# Side-chain swaps in a minibinder against a cupin domain protein

The target is a cupin domain protein from Planctomycetia.

Target sequence: MSEHNFQIRQLSDELQPPESGKQNVVLTDDDNTKVVLFAFAAGDGLKEHVAPLPAIIQIIKGEAELTVGEETVAGKPGTWIQMAAKTPHSIKASTPLVMLLTLLK

Starting binder sequence: MRKISELSAEELEEVKEDFTEFFVEMHEANIIDLREMSKAEFAEYFKANLEAIKDFDADDVTDEVIDELFERAQAAVQ

Predicted starting complex, target first:
């Protein structure tokens, strides 16, 4: 177990959206990547911000309205967004939402 | 771009309060860790958001403003 240099996860099973608010779990935080799985109640999310790192957002379950740069995106399962460092973005859950964030160091 | 050095004391206080709330939210989301991050890492995040989201000149920010904001944000997540 600890001798393996890998993880295997079923992301749709890892975290359930709460009735209100948000939850998250850090899947990886090493020298190369930080990976956080989010679960949002409908109406919750993350306000507009930037990270000084390149990032990837993937919608695992549910629906969201996202902003990325000047674009508005209707997110659904399978939506995949790759951003350069310092790209403004926001997320607002339209339904209970599970979302994966990967930050590239 | 706007300059932090040209803000009134009241306007600067509003910026500090807004960013304190922002950093607390980012910490609660596990996007950053205010307890473990270095001052240099904090400054990078602050300047990036100050410039990209608030349209301030990141080069116009003093170490004093950064130090105070870092202390406020760390205290808020104690």
């Amino acid at each position: 177990m600890s001798e393996h240099n890998f993880q295997i996860r079923q992301l749709s099973d890892e975290l359930q959206p709460p009735e209100s608010g948000k939850q998250n779990v850090v899947l990886t935080d090493d020298d190369n990547t930080k990976v956080v799985l989010f679960a949002f109640a409908a109406g919750d999310g993350l306000k507009e911000h930037v990270a000084p790192l390149p990032a990837i957002i993937q919608i695992i379950k549910g629906e969201a309205e996202l902003t990325v740069g000047e674009e508005t995106v209707a997110g659904k399962p399978g939506t995949w967004i790759q951003m350069a460092a310092k790209t403004p973005h926001s997320i607002k859950a339209s339904t209970p939402l599970v979302m994966l964030l990967t930050l590239l160091k | 771009m706007r300059k932090i050095s040209e803000l009134s004391a009241e306007e600067l206080e509003e910026v500090k309060e807004d960013f304190t709330e922002f950093f607390v939210e980012m910490h609660e989301a596990n996007i950053i860790d205010l307890r473990e991050m270095s001052k240099a890492e904090f400054a990078e995040y602050f300047k990036a958001n100050l410039e990209a989201i608030k349209d301030f000149d990141a080069d116009d920010v003093t170490d004093e403003v950064i130090d105070e904001l870092f202390e406020r944000a760390q205290a808020a997540v104690q």

Nothing here has been assayed: all structures and effects on binding are a model's predictions.

## Both helices and the target's 48–52 loop

The starting binder is the template, the design to beat. The first design puts E28K in helix 1, and E44R and Y45F in helix 2. The model suggests that these swaps leave affinity about where it was. K28 keeps a hydrogen bond to target N24, made through the binder's backbone. R44 lets go of target P52, while F45 keeps P52 but loses A51. The template stays.

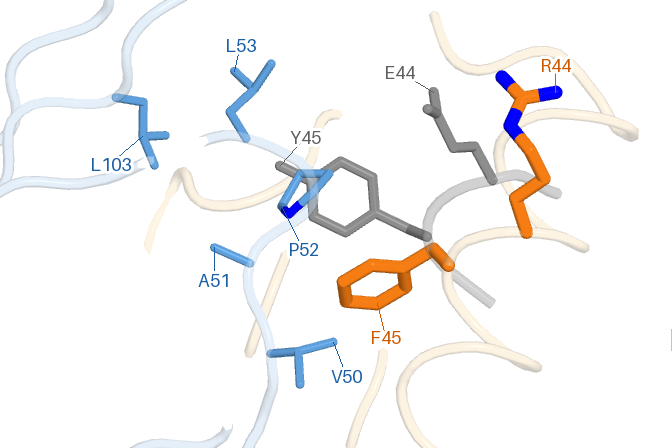
Y45F and E44R near target V50, A51 and P52, with old side chains gray, new ones orange and target residues blue. Throughout, dashed lines are the polar contacts of just the one model drawn; the text follows the consensus of the predictions, so the two can differ.

In this binder, F22D and A29P in helix 1, together with Y45F, are predicted to reduce binding sharply. Position 22 trades ring packing against target H49 for a salt bridge to K47. P29 touches more of the target than alanine does, but proline lacks the amide hydrogen a helix relies on. Either change could be costly.

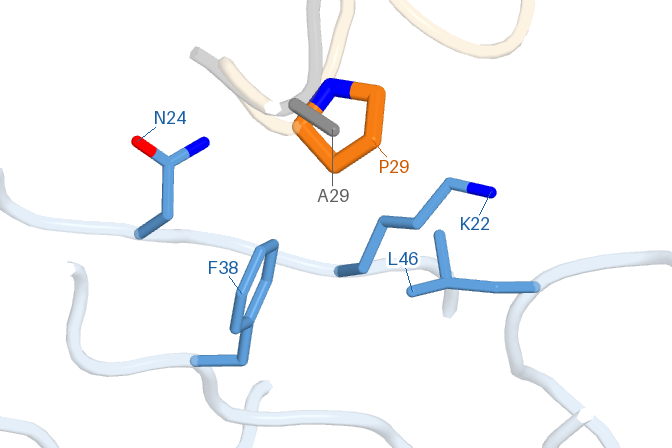
A29P beside target K22, N24, F38 and L46.

After E28T alone, the binder is expected to bind about as before. The hydrogen bond to target N24 survives again, which makes sense for a backbone contact that needs no particular side chain.

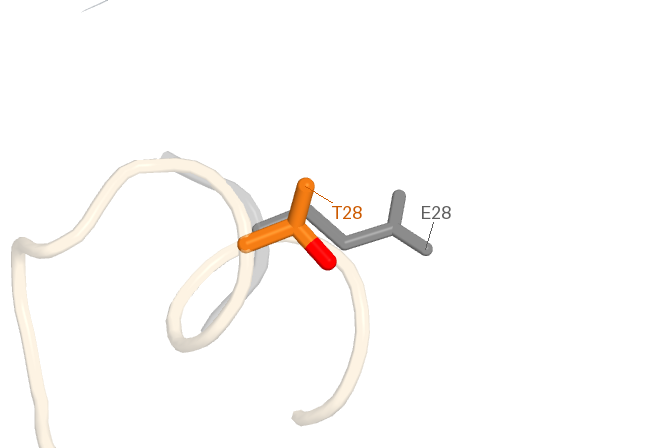
E28T, with no target residue close enough to draw.

The model suggests that Y45A, A48G and I53W, all in helix 2, leave affinity lower than the template's. Trimming positions 45 and 48 gives up their contacts with target A51, P52 and K86. I53 nestles among target E48, H49, V50 and P88, whereas tryptophan holds only E48. Its new hydrogen bond to that residue's backbone apparently cannot cover the combined losses.

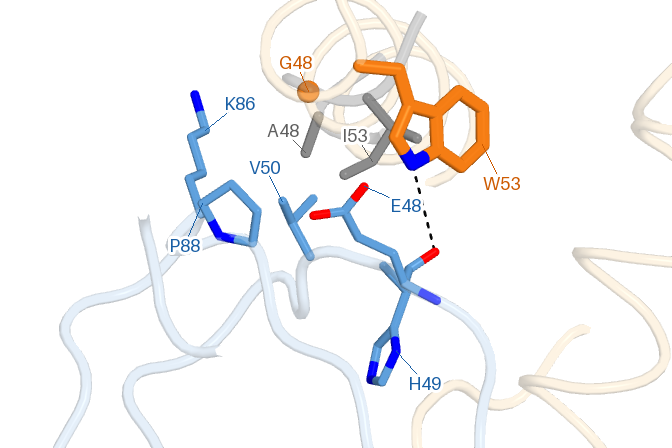
I53W and A48G with target E48, H49, V50, K86 and P88.

In this binder, E44N makes little difference to predicted binding. Glutamate rests against target P52 and the shorter asparagine only grazes it, so that contact seems dispensable.

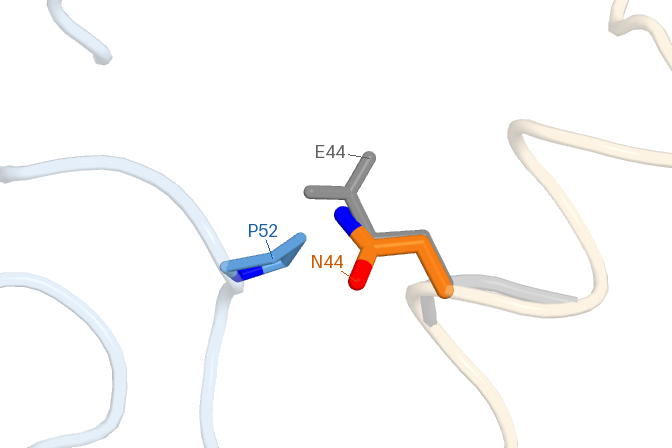
E44N next to target P52.

After E25A in helix 1, plus A52F and I53M in helix 2, the binder is predicted to bind more loosely. Alanine removes the salt bridges to target K22 and K47. F52 takes over the patch that I53 covers in the template, leaving M53 with just target H49. The lost charge, the repacking or both may be responsible.

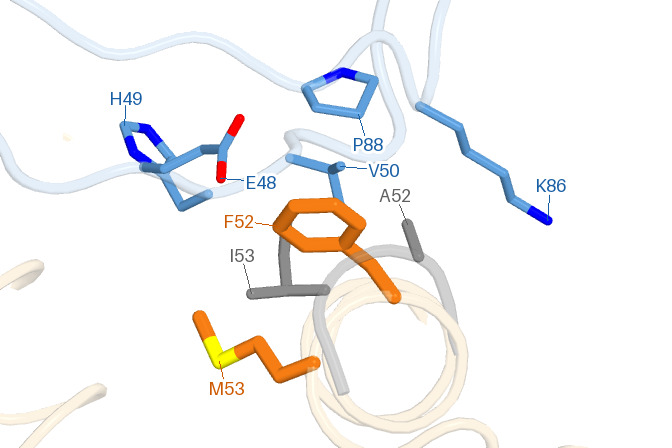
I53M and A52F among target E48, H49, V50 and P88.

## The binder loop, helix 1 and the target's strands

The model suggests that I32W, in the loop between the helices, leaves affinity far lower than before. Isoleucine only brushes target K34, and tryptophan only brushes V50. The losses come elsewhere: binder I31, E44 and Y45 part from target L101, P52 and A51, respectively. The bulky ring may disturb how the binder sits, though these contacts hardly explain so large a drop.

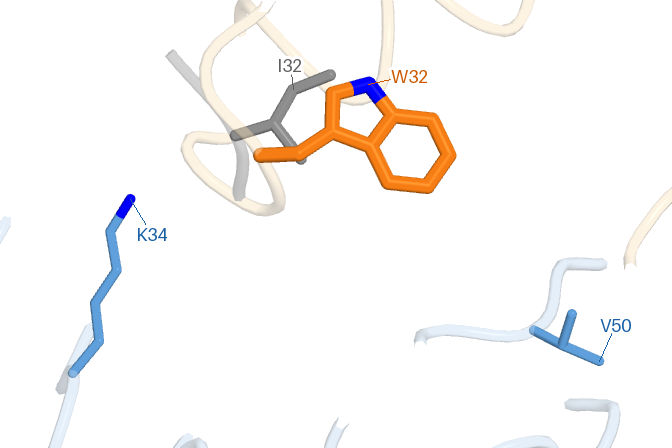
I32W with target K34 and V50.

In this binder, A29V, Y45W and A48Y leave predicted binding essentially unaltered. V29 keeps target F38 and adds K22, W45 preserves the contacts with target A51 and P52, and Y48 spans target P52 and K86. Binder M26 loses target H49. There seems to be room for larger side chains here, without a net reward.

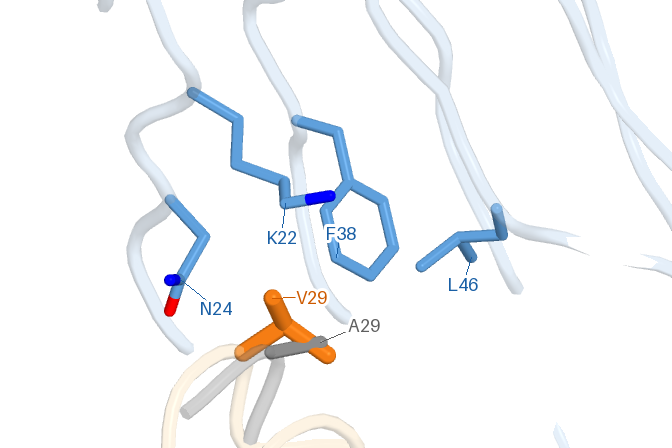
A29V facing target K22, N24, F38 and L46.

After F22G, E28M and A52S, the binder is expected to bind more loosely. M28 retains the backbone bond to target N24, and S52 still meets target V50. Glycine is the natural suspect, since it removes the ring against target H49 and tends to destabilize helices, but this design does not isolate it.

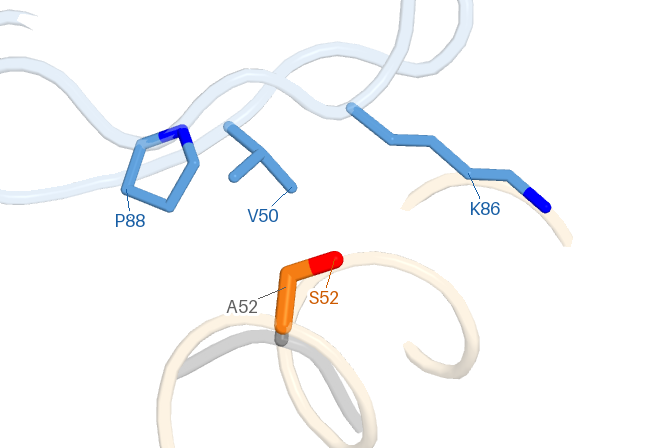
A52S near target V50, K86 and P88.

The model suggests that E25Y alone leaves affinity lower than the template's. Tyrosine lies against target K47 and hydrogen-bonds to the backbone of G45 and K47, but cannot form glutamate's salt bridges. Binder E28 also loses target N24, and both A29 and I31 lose target F38. An acid probably suits this lysine-flanked spot better than a large neutral ring.

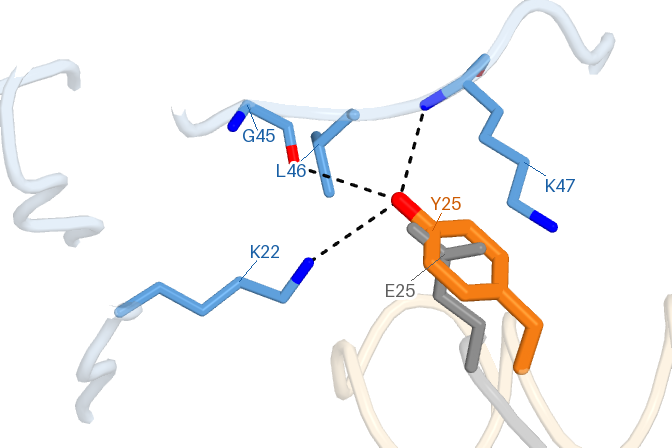
E25Y with target K22, G45, L46 and K47.

## Around target H49, V50 and P52

In this binder, E44L is predicted to reduce binding. Leucine touches target P52 just as glutamate does, so the contacts offer no explanation. Since asparagine is tolerated, as is arginine in combination, this helix 2 position may prefer a polar residue.

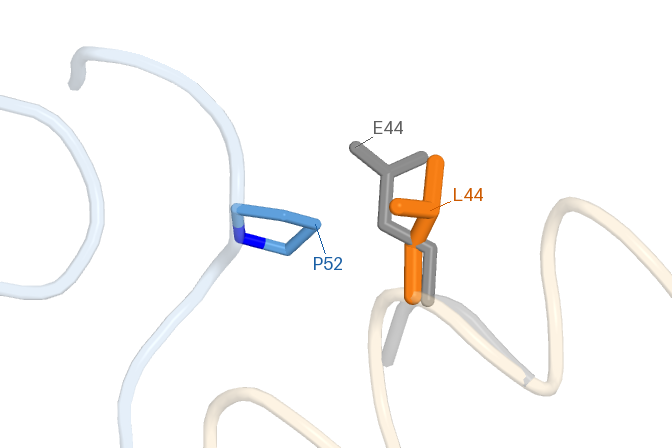
E44L beside target P52.

After I53Y, the binder is expected to bind much more loosely. Tyrosine keeps target E48, H49 and V50 and adds a hydrogen bond to the H49 backbone, but loses P88. This lone swap suggests that compact, branched isoleucine fits in a way a long, flat ring cannot, even with an extra hydrogen bond.

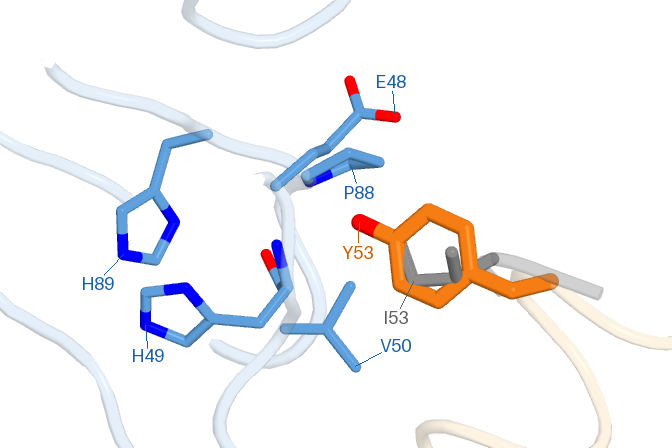
I53Y among target E48, H49, V50, P88 and H89.

The model suggests that E25M, E44V and I53K leave affinity far lower than before. M25 touches target K47 without the salt bridges, and V44 stays against target P52. K53 abandons isoleucine's packing and merely skims target E48, despite their opposite charges. All three positions are sensitive to other single swaps, so the damage may be shared.

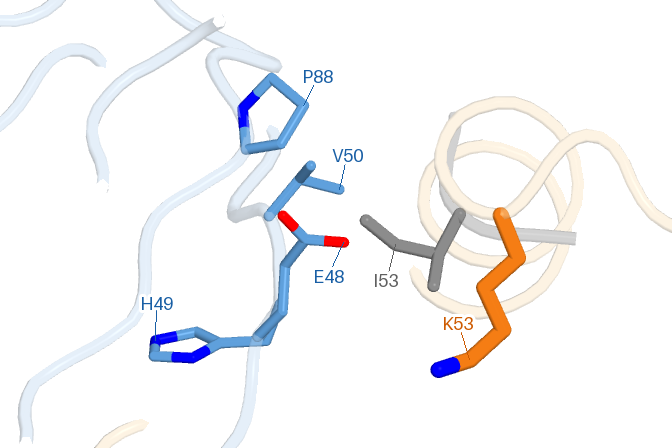
I53K with target E48, H49, V50 and P88.

In this binder, F22L, A29W and A48Y do not appreciably alter predicted binding. Position 22 shifts from target H49 to K47, while W29 spreads beyond target F38 to K22, L46, K47 and H49. Y48 keeps target K86. The tryptophan's wider reach may offset contacts lost at binder positions 22, 31, 44 and 45. The starting sequence is still the template.

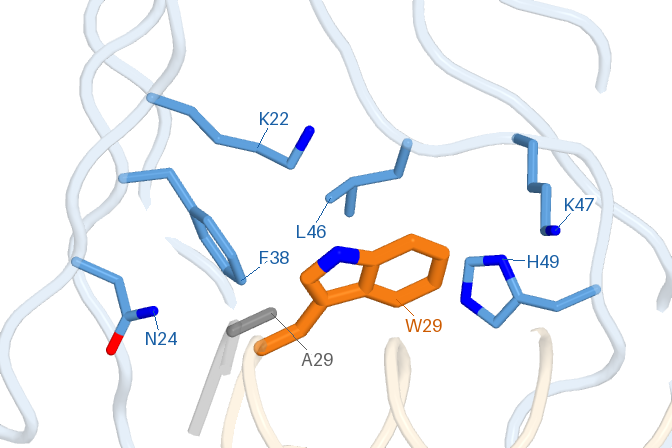
A29W with target K22, F38, L46, K47 and H49.

After N49F in helix 2, the binder is predicted to bind more loosely. Asparagine sits against target V50 and hydrogen-bonds to its backbone. Phenylalanine cannot make that bond and hardly reaches V50. Binder E28 also loses target N24, and binder E36 comes near the like-charged target D29, so the ring may be shifting the binder unfavorably.

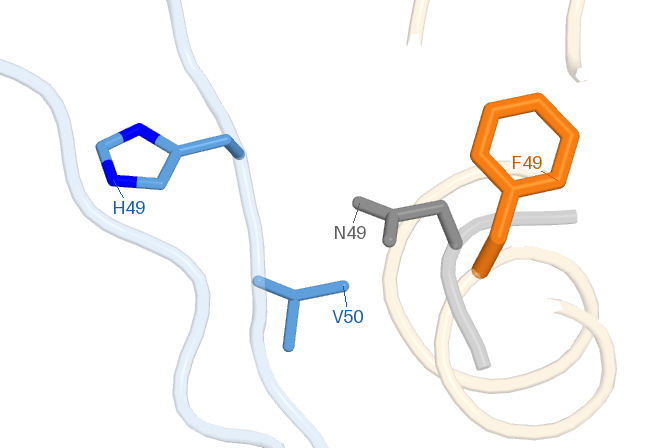
N49F beside target H49 and V50.

The model suggests that N49V leaves affinity higher than before. Valine also gives up the hydrogen bond and only grazes target V50, so its own contacts do not explain the gain. In the binder loop, N30 adds packing against target K34, and I31 moves from target F38 and L101 to H49 and A51. Similar shifts occur in designs that do not improve, so it is only a guess that valine's small size permits better seating. This design becomes the template.

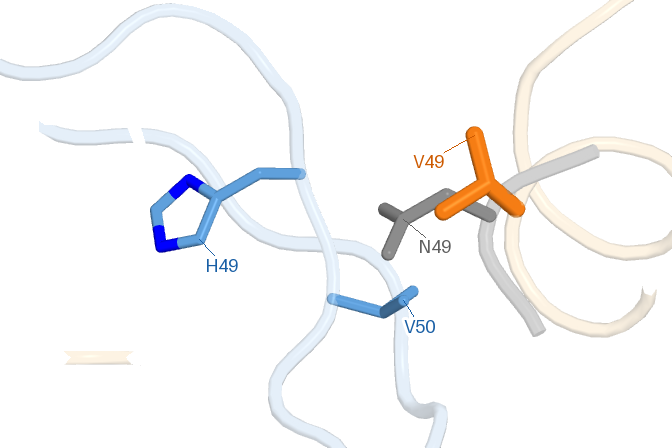
N49V beside target H49 and V50.

In this binder, now carrying V49, the helix 1 swap M26V has little effect on predicted binding. The shorter side chain nearly loses target H49, suggesting that methionine's contact contributes little. The template keeps M26.

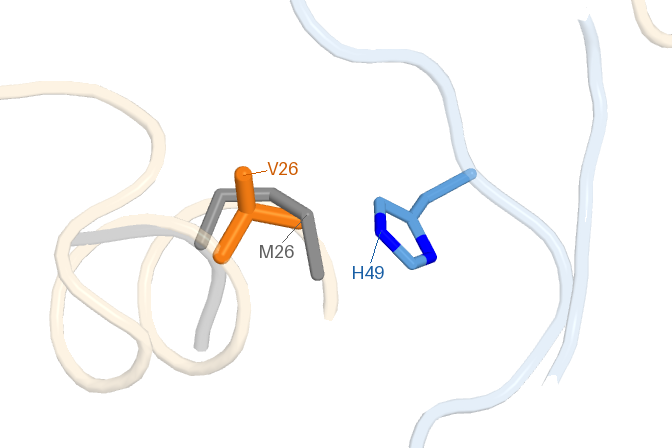
M26V near target H49.

After V24I in helix 1, R35L in the loop and V49Q in helix 2, the binder is expected to bind tighter than the template. Positions 24 and 35 make no lasting contact with the target before or after. Q49 hydrogen-bonds to the backbone of target E48 and V50 and lies against H49, which binder I53 releases. Binder E25 also gains target L46. Glutamine's long, flexible reach and amide tip suit exposed loop backbone and plausibly explain the gain, though the other swaps could help indirectly. All three are carried forward.

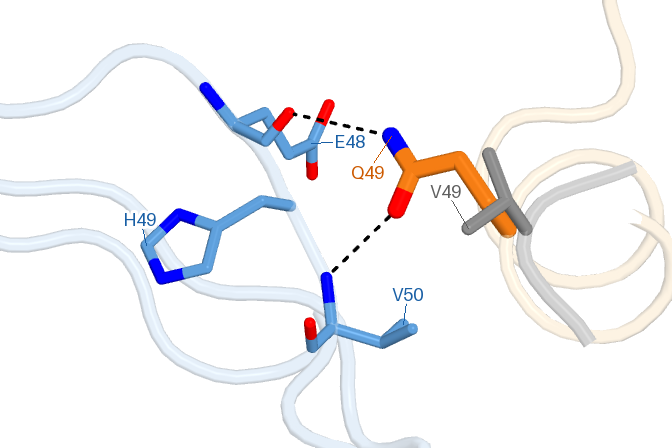
V49Q with target E48, H49 and V50.

## The whole interface

The best design overall carries V24I, R35L and N49Q relative to the start. It is predicted to bind far better than the starting binder, and its interface is modelled with confidence.

Final binder sequence: MRKISELSAEELEEVKEDFTEFFIEMHEANIIDLLEMSKAEFAEYFKAQLEAIKDFDADDVTDEVIDELFERAQAAVQ

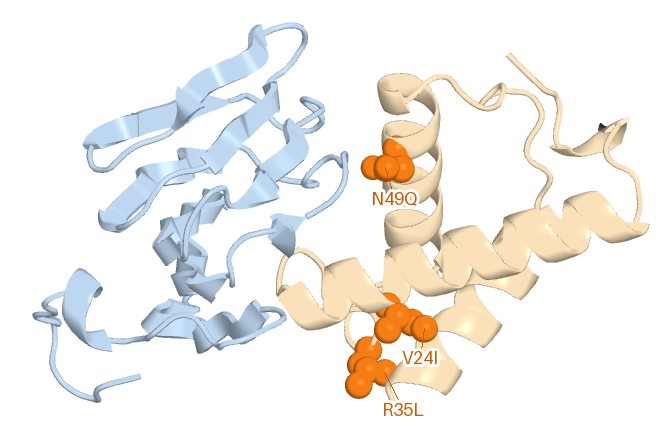
The final complex, with the target pale blue, the binder pale orange and side chains that differ from the start as orange spheres.

The predictions favor a binder that holds both the target's 48–52 loop and its neighboring strands. On the strands, binder N30 hydrogen-bonds to target N24 and K34, although no swap tests its importance. Position 28 contributes through its backbone and accepts different side chains. Position 29 covers target F38, with alanine sufficient and larger hydrophobic residues tolerated in combination. Glutamate is favored at 25, paired with target K22.

Along the target loop, the predictions favor a hydrophobic residue at binder position 22 and an aromatic at 45, both judged from combined swaps, along with a polar residue at 44 and isoleucine at 53. At 49, valine improves on asparagine, and the best design uses glutamine to reach the target's backbone.

They disfavor aromatic bulk at binder positions 25, 32, 49 and 53, and leucine at 44. Designs with glycine or proline swapped into the helices, or lysine at 53, also fare poorly, though always alongside other swaps. An extra hydrogen bond is not enough on its own: tyrosine gains such bonds at both 25 and 53, yet each swap loses existing contacts and lowers predicted affinity.